# Reading a three-stranded binder on a ZPR1-related zinc finger protein

The target is a ZPR1-related zinc finger protein from Methanomicrobiaceae, and the sequence shown may be only one domain of it. The binder is a 73-residue miniprotein. Every structure and every verdict on binding here is computed from modelled interfaces; none has been measured.

Target sequence: MRRVITAPCPVCSKDIQYIYQTERIPYFSEVMLAHASCDCGFKSVDTMVMGDNNPIRYTVKVDGEEDLAIRVVRSSRGTIEIPEFGILVEPGPMCEAFISNVEGVLLRILNVVEGITIRSDEEPEKANAIALKERLERAREGKEPFTLIIQDINGNSGIVSKKAKKSEYIPYGDVPEES

Starting binder sequence: FRIRMFEFTVDEPEYGRRGRFYMVEVTDDDGDRTLYPFFVDLDDDEFDDDERDELFDEFEKDEYFREYYRKLR

Here is the predicted structure of the unmutated complex.
């Protein structure tokens, strides 16, 4: 399904097209894609899993090159976690939704970790960031298995695979305590 | 060793930037935490190193973003 709405650009007020598409993914939910662009440079992309707004948690074990192609849908409220790498990505304000795959998620994370390797002045932190960068590079080649977890309080995110397991939402309230 | 990222998207053509920002908390093995702001382009954006450094300084000193980050915890 495809729907087009003409409305003003939020930046320059010129009438532009907002395109809404729904796509049914086999063995998964229906996904809505919404996008708009303007000659002034404004671009907007939004995606969401069409669902009943119940909180969700999806977990998949990624092992091997085939699993890198697994489709991932993250709404503006979705969190991404890779426990083996100690990585948690949370939405801030104005967080952009996306449809990508496992490999693309790893690339987003790798770009940040690479920046840490460059900016860190602490030798142990730098060494840890370099080691993590190398793990992420191997993972992007299918050479390091890991667990990918996506959670969304609104139920608008997901992992599109028969290997993915849906379970009860667990709030990220783990206090990194310690003493 | 843990990395926690808060992802933001800037959508302000007047700044001459379009991109993804992260407020990144790195927790080392001793539990010490360091914060890094990063700017990552979403599109072919025109930005220079000076503008990026100003944003970095602004994020590092901006109590609003530090409070927002702490609140989400």
């Amino acid at each position: 399904m495809r729907r087009v709405i003409t409305a003003p650009c939020p930046v320059c007020s010129k009438d532009i097209q907002y395109i809404y598409q729904t796509e049914r993914i086999p063995y998964f939910s229906e996904v809505m894609l919404a996008h708009a662009s303007c000659d002034c440079g404004f671009k907007s992309v939004d995606t969401m899993v069409m669902g009943d707004n119940n909180p969700i948690r999806y977990t998949v074990k990624v092992d091997g090159e085939e699993d890198l192609a697994i489709r991932v849908v993250r709404s503006s409220r979705g969190t991404i976690e890779i426990p083996e790498f100690g990585i948690l990505v949370e939405p801030g304000p104005m967080c952009e939704a996306f449809i990508s795959n496992v490999e693309g998620v790893l690339l987003r994370i790798l770009n940040v970790v690479e920046g840490i390797t460059i900016r860190s002045d602490e030798e142990p932190e730098k060494a840890n960031a370099i080691a993590l960068k190398e793990r992420l590079e191997r993972a992007r080649e299918g050479k390091e298995p890991f667990t990918l977890i996506i959670q969304d309080i609104n139920g608008n995110s997901g992992i599109v695979s028969k290997k993915a397991k849906k379970s009860e939402y667990i709030p990220y309230g783990d206090v990194p305590e310690e003493s | 060793f843990r990395i926690r990222m808060f992802e933001f998207t800037v959508d302000e053509p007047e700044y001459g930037r379009r991109g993804r920002f992260y407020m990144v908390e790195v927790t080392d093995d001793d539990g010490d935490r360091t914060l890094y702001p990063f700017f990552v382009d979403l599109d072919d954006d025109e930005f220079d190193d000076d503008e990026r450094d100003e944003l970095f300084d602004e994020f590092e000193k901006d109590e609003y973003f530090r409070e927002y980050y702490r609140k989400l915890r």

How does the starting design sit? Its first strand lies along a target strand, and the two backbones hydrogen-bond: I3 with the target's G86 and L88, M5 with L88 and E90, E7 with E90 and G92. T9 continues the pattern at the target's M94. Charges add to this, with R4 facing the target's E90 and E7 facing R74 and R108. Strands two and three cover a greasy target helix, where Y22, V24 and F38 meet V112. F1 reaches the target's N128, A129 and L132, while F8 and Y68 touch P93.

Each candidate below changes the parent, meaning the best design so far. Try to answer each question before reading on.

## P13I/Y22N

Answer with up, down, or flat: how does the P13I/Y22N variant affect predicted binding?

Down, and the parent stays. P13 sits in a loop with no steady target contact, and I13 finds none either. Y22, on strand two, rests against the target's V112; N22 hardly reaches it, and the modelled pose shifts. A likely reason is that asparagine is too small and polar to replace an aromatic ring beside a valine, though the two changes are not separated.

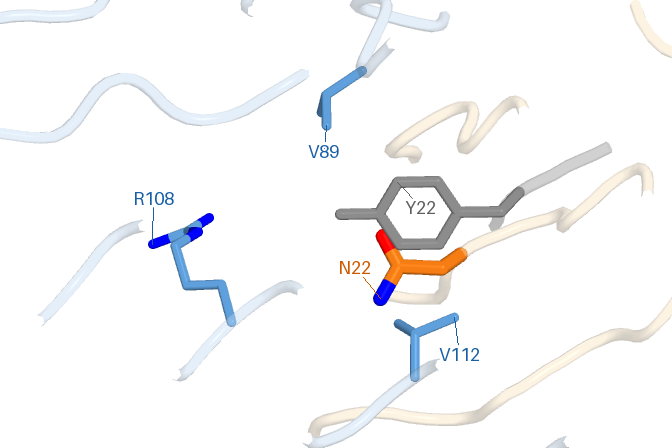
Close-up of Y22N, with the old side chain in gray, the new one in orange, and the target's V89, R108 and V112 in blue. Dashes in these pictures mark polar contacts in a single prediction; only those that persist from model to model count as bonds in the text.

## R18E/Y22F

Would R18E/Y22F help or hurt the predicted interaction with the target?

Hurt, so the parent is unchanged. In the parent, R18 on strand two has no steady contact and Y22 covers the target's V112. The model gives no trustworthy pose for this candidate, so the new contacts cannot be read. Phenylalanine keeps the aromatic ring, which makes the charge reversal at R18 a possible culprit, but nothing here isolates it.

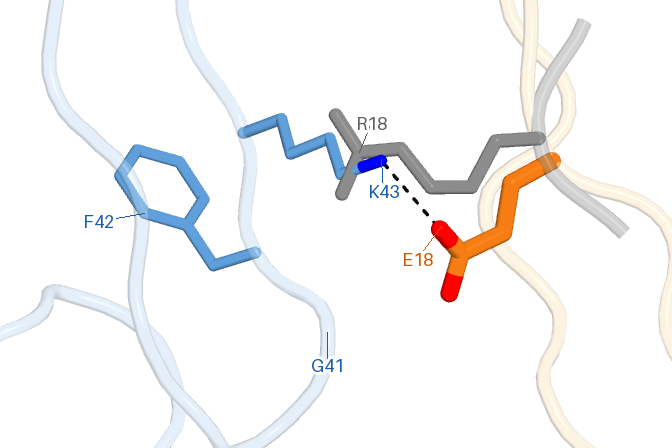
Close-up of R18E, with the target's G41, F42 and K43.

## D43L/F56Y/R73K

Can I order D43L/F56Y/R73K without worrying about losing predicted binding?

Yes, binding should hold about steady, and the parent is kept. D43 is in a loop, F56 on the first helix and R73 at the tail end. None has a steady target contact before or after the change, which probably explains the small effect. The one gain is elsewhere: the binder's Y36 picks up a hydrogen bond to the target's S120.

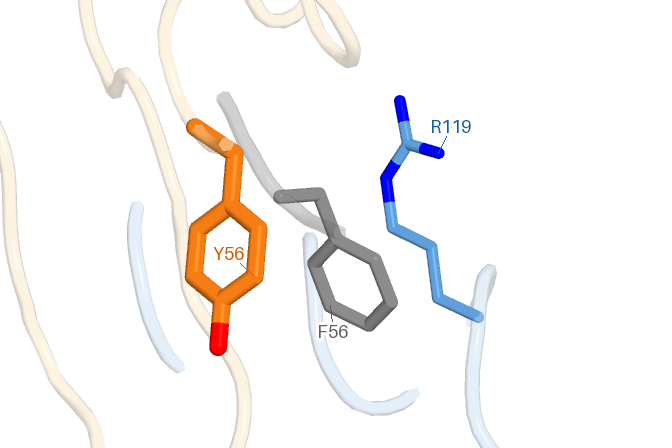
Close-up of F56Y, with the target's R119.

## F1Y/R4Q

Answer with up, down, or flat: how does the F1Y/R4Q variant affect predicted binding?

Down; the parent stays. In the parent, F1 packs against the target's N128, A129 and L132, and R4 on strand one lies on L88 and forms a salt bridge with E90. The candidate has no reliable modelled pose, so its own contacts are unknown. Glutamine carries no charge and cannot keep that salt bridge, which may account for some of the loss. The share due to F1Y is unknown.

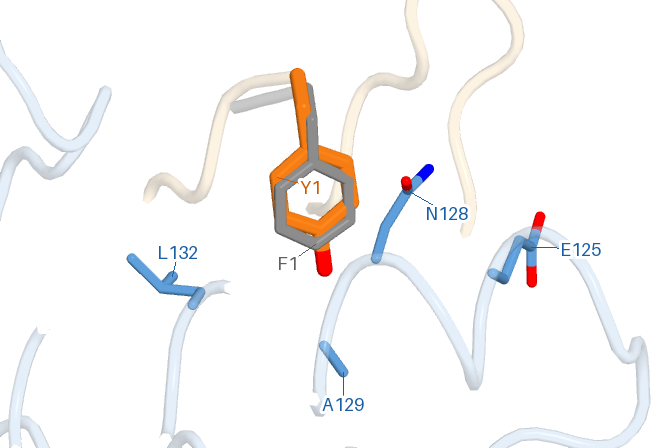
Close-up of F1Y, with the target's E125, N128, A129 and L132.

## M5A/E67R

Would M5A/E67R help or hurt the predicted interaction with the target?

Help, and this candidate becomes the new parent. M5, in the middle of strand one, packs on the target's V89, I109 and V112. A5 gives up that packing but keeps the backbone hydrogen bonds with L88 and E90. E67, on the second helix, touches nothing steadily, and neither does R67. V24 gains the target's I116, while I3 loses L132 and P37 loses its backbone hydrogen bond to R119. On balance, the contacts do not explain the gain.

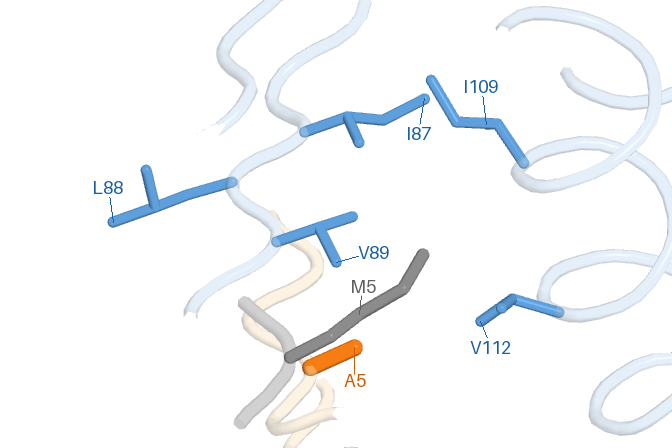
Close-up of M5A, with the target's I87, L88, V89, I109 and V112.

## F1M/F38I/V40Q

Can I order F1M/F38I/V40Q without worrying about losing predicted binding?

Yes, binding should improve, and the parent is replaced again. M1 still packs on the target's N128 and A129 but lets go of L132. On strand three, F38 touches V112, G115 and R119, whereas I38 keeps only G115. V40 merely packs on the target's N111; Q40 packs there and adds a hydrogen bond. Matching a polar side chain to a polar neighbor is a plausible source of the gain, but the three changes arrive together.

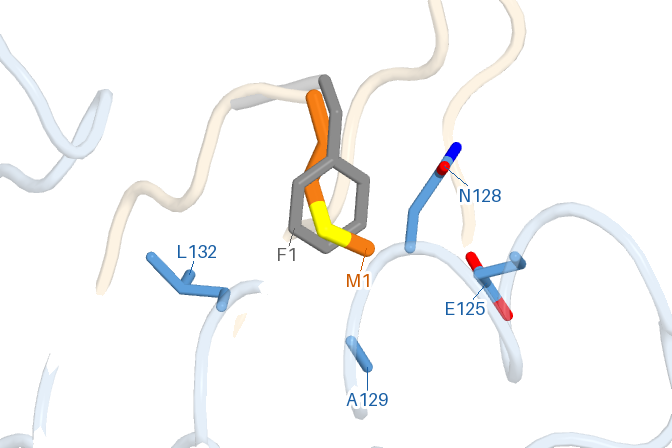
Close-up of F1M, with the target's E125, N128, A129 and L132.

## F8N/Y36L/K71V

Answer with up, down, or flat: how does the F8N/Y36L/K71V variant affect predicted binding?

Up, and this candidate is the parent from here on. F8, on strand one, packs on the target's G92 and P93. N8 holds G92, reaches M94 and hydrogen-bonds to that residue's backbone. Y36, on strand three, gives up its hydrogen bonds to S120 and E125 as L36, which packs on I116 and S120. V71 hardly meets V175, where K71 packed. Nearby, R4 gains a hydrogen bond to the backbone of the target's G173, and T34 gains one to E125. The new polar contact at N8 may contribute, but no single change can claim the credit.

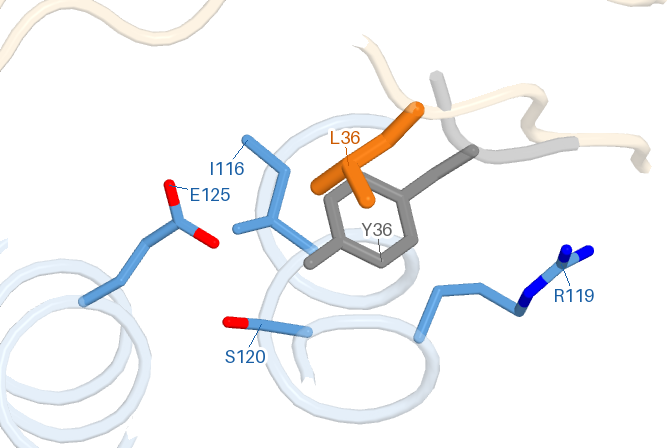
Close-up of Y36L, with the target's I116, R119, S120 and E125.

## N8F/D11F/K61A

Would N8F/D11F/K61A help or hurt the predicted interaction with the target?

Hurt, and the parent stays. F8 returns to the target's G92 and P93, losing M94 and the hydrogen bond to its backbone. D11, also on strand one, sits near the target's E96, a like charge; F11 packs on F42 and K43 instead. K61 has no steady contact, nor does A61. The binder's F59 and D62 also lose P93. The lost hydrogen bond at N8 is one plausible cost among several.

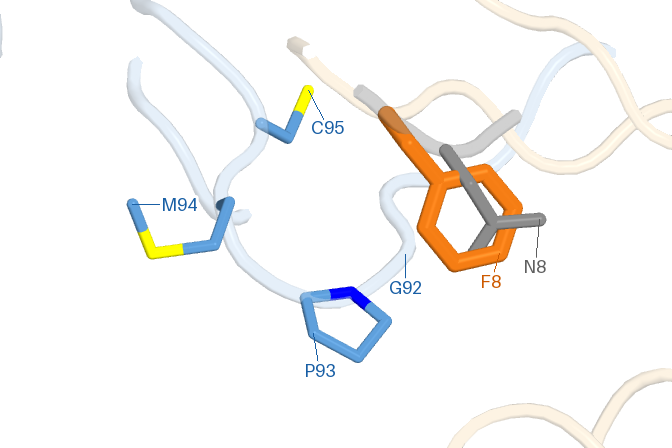
Close-up of N8F in the N8F/D11F/K61A candidate, with the target's G92, P93, M94 and C95.

## N8F/E14R/D28T

Can I order N8F/E14R/D28T without worrying about losing predicted binding?

No, binding likely drops, and by a large margin; the parent stays. F8 again trades M94 and its backbone hydrogen bond for G92 and P93. E14 in a loop and D28 on strand two have no steady contact, and R14 and T28 gain none. Farther off, V24 loses the target's V112 and I38 loses I116. That thinner greasy contact fits a large drop, but which change causes it is not settled.

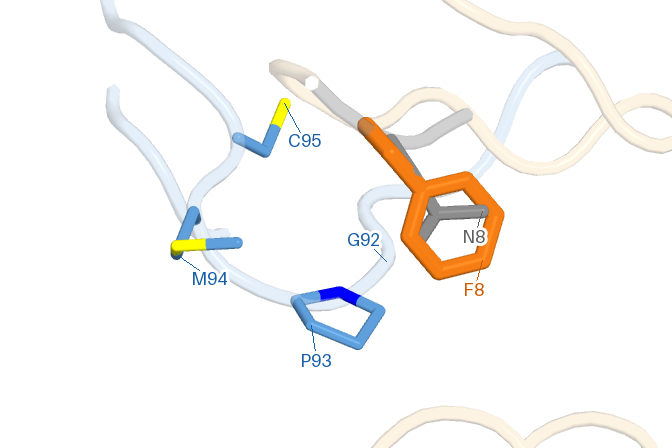
Close-up of N8F in the N8F/E14R/D28T candidate, with the target's G92, P93, M94 and C95.

## E7K/F65L

Answer with up, down, or flat: how does the E7K/F65L variant affect predicted binding?

Down, far down, and the parent is kept. E7 forms salt bridges with the target's R74 and R108, and F65 on the second helix packs on G92 and P93. The candidate has no dependable modelled pose. Lysine would bring a positive charge to a spot already holding two arginines, so repulsion is a likely reason, though F65L may add to the harm.

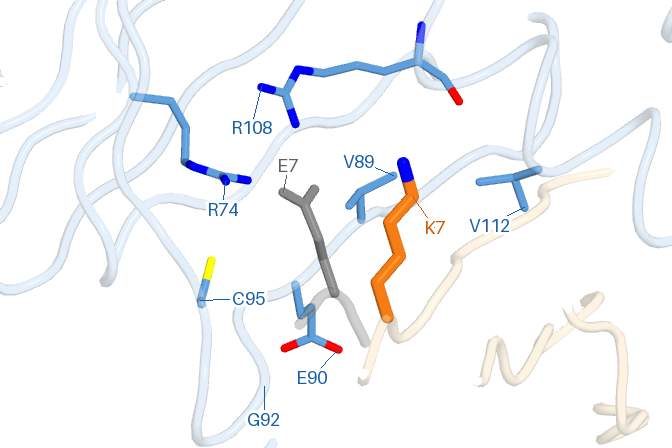
Close-up of E7K laid onto the earlier design's pose, with the target's R74, V89, E90, G92, C95, R108 and V112.

## D43E/Y64D

Would D43E/Y64D help or hurt the predicted interaction with the target?

Hurt; the parent is unchanged. Position 43 has no steady contact as either acid. Y64, on the second helix, only grazes the target's D174, while D64 packs on P26 in a shifted pose. R18 gains a salt bridge with the target's E96, but R4 loses its hydrogen bond to the backbone of G173. With gains and losses mixed, the contacts give no clear reason.

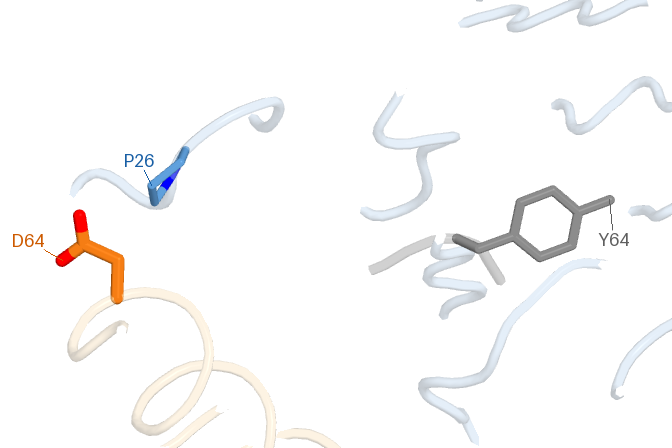
Close-up of Y64D in the D43E/Y64D candidate, the old binder laid onto the new pose, with the target's P26.

## D28T/Y64D

Can I order D28T/Y64D without worrying about losing predicted binding?

No, binding likely drops sharply, and the parent stays. T28, like D28, has no steady contact. D64 now packs on the target's P93, and the pose moves. The binder's V24 loses V112, F21 loses M94 and Q40 loses its hydrogen bond to N111. Losing both greasy and polar contacts may outweigh the new salt bridge between R18 and the target's E96.

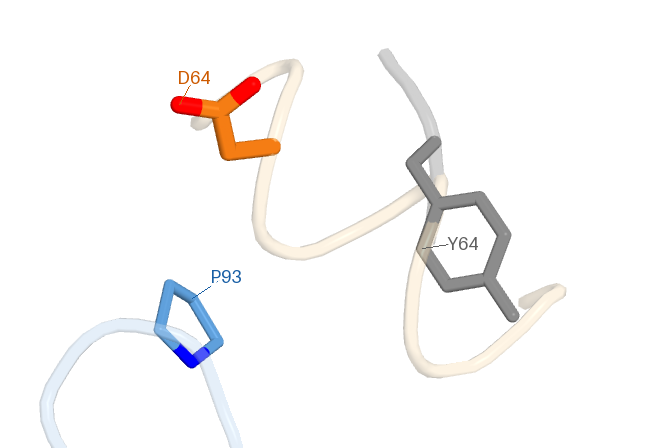
Close-up of Y64D in the D28T/Y64D candidate, the old binder laid onto the new pose, with the target's P93.

## N8F/D11F/Y64D

Answer with up, down, or flat: how does the N8F/D11F/Y64D variant affect predicted binding?

Down, with the parent kept. F8 returns to the target's G92 and P93 without N8's hydrogen bond to the backbone of M94. F11 leaves the neighborhood of E96 and packs on G41 and F42. D64 has no steady contact. V24 also loses V112, and F59 loses P93. The lost greasy contacts are a reasonable suspect, but the three changes cannot be told apart.

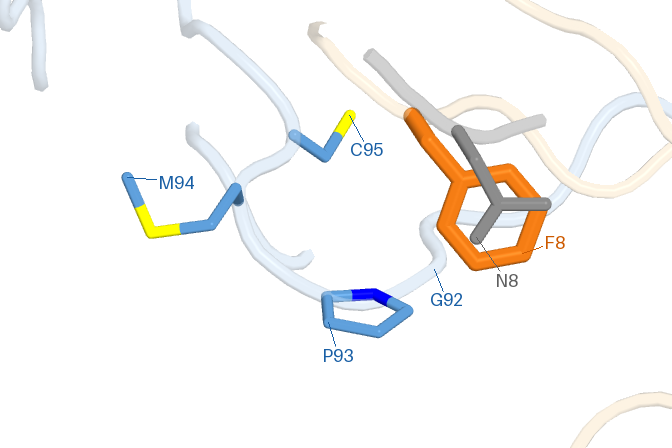
Close-up of N8F in the N8F/D11F/Y64D candidate, with the target's G92, P93, M94 and C95.

## I3S/A5V/V24G

Would I3S/A5V/V24G help or hurt the predicted interaction with the target?

Hurt, badly, and the parent stays. I3 packs on the target's I116 and V24 on V112 and I116, while A5 contributes backbone hydrogen bonds with L88 and E90. No credible pose comes back for the candidate. Serine and glycine offer far less greasy surface than isoleucine and valine, a likely reason, though the part played by A5V stays hidden.

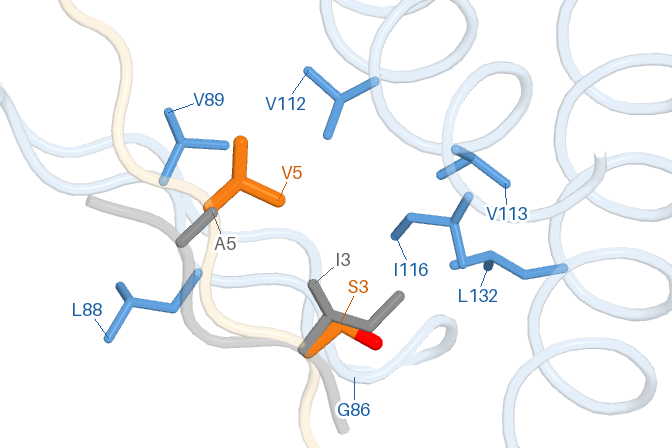
Close-up of I3S and A5V, with the target's G86, L88, V89, V112, V113, I116 and L132.

## E63D/Y64D

Can I order E63D/Y64D without worrying about losing predicted binding?

No, binding likely drops by a large margin, and the parent holds. Position 63, on the second helix, has no steady contact as either acid. D64 packs on the target's P93, but F59 loses that same residue, F21 loses M94 and R4 loses its hydrogen bond to the backbone of G173. Those losses may outweigh the gains, which include a salt bridge between R18 and the target's E96.

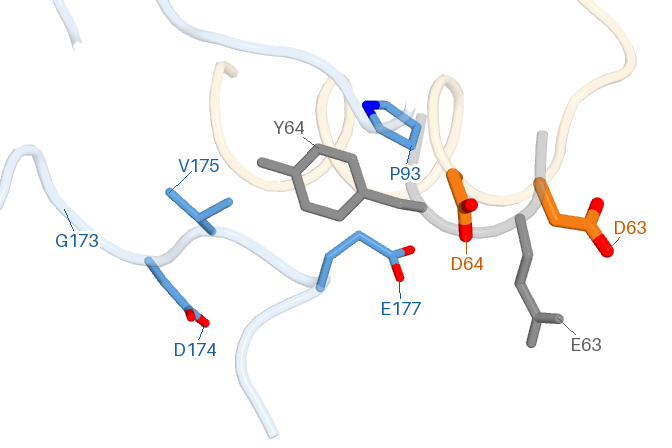
Close-up of Y64D and E63D, with the target's P93, G173, D174, V175 and E177.

## The overall best design

The best design is the F8N/Y36L/K71V candidate, which also carries M5A, E67R, F1M, F38I and V40Q. Its binding is predicted to be far stronger than the starting design's, with a confidently modelled interface.

Final binder sequence: MRIRAFENTVDEPEYGRRGRFYMVEVTDDDGDRTLLPIFQDLDDDEFDDDERDELFDEFEKDEYFRRYYRVLR

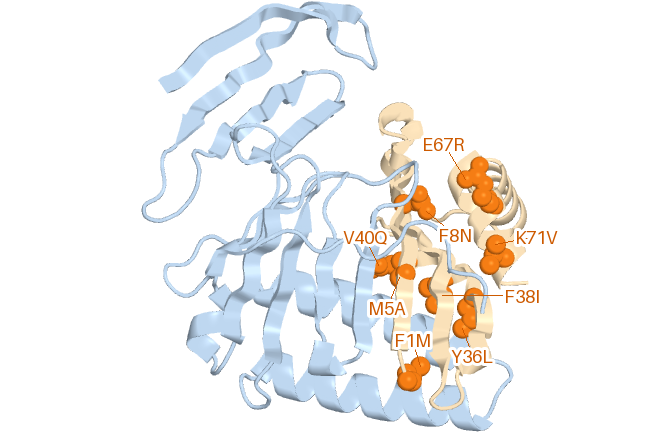
The whole final complex, with the target in pale blue, the binder in pale orange, and the side chains that differ from the start as orange spheres.

## What this target wants from a binder

The predictions favor a first strand that pairs with the target's G86 to G92 stretch through its backbone. Along it, position 4 suits a positive side chain facing E90, and position 7 a negative one facing R74 and R108. Losing the charge at 4 or reversing it at 7 goes with weaker predictions, each time alongside another change. Position 5 looks best small: alanine arrives with a gain, and valine with a loss.

At position 8, asparagine is favored over phenylalanine. It enters with a gain, and all three candidates that reverse it are predicted weaker, always with companions.

Over the helix around V112 and I116, the predictions favor greasy side chains at positions 3, 24, 36 and 38, and an aromatic one at 22. Y22F does not settle whether tyrosine's hydroxyl matters. At position 40, glutamine suits the target's N111.

What to avoid? Be wary of aspartate at 64, which is predicted weaker in all four of its candidates, and of threonine at 28, which sits in two large drops despite touching nothing. Neither was tried alone, so both remain warnings rather than rules. A new contact is no guarantee either: R18's salt bridge with E96 appears in several candidates predicted to be weaker.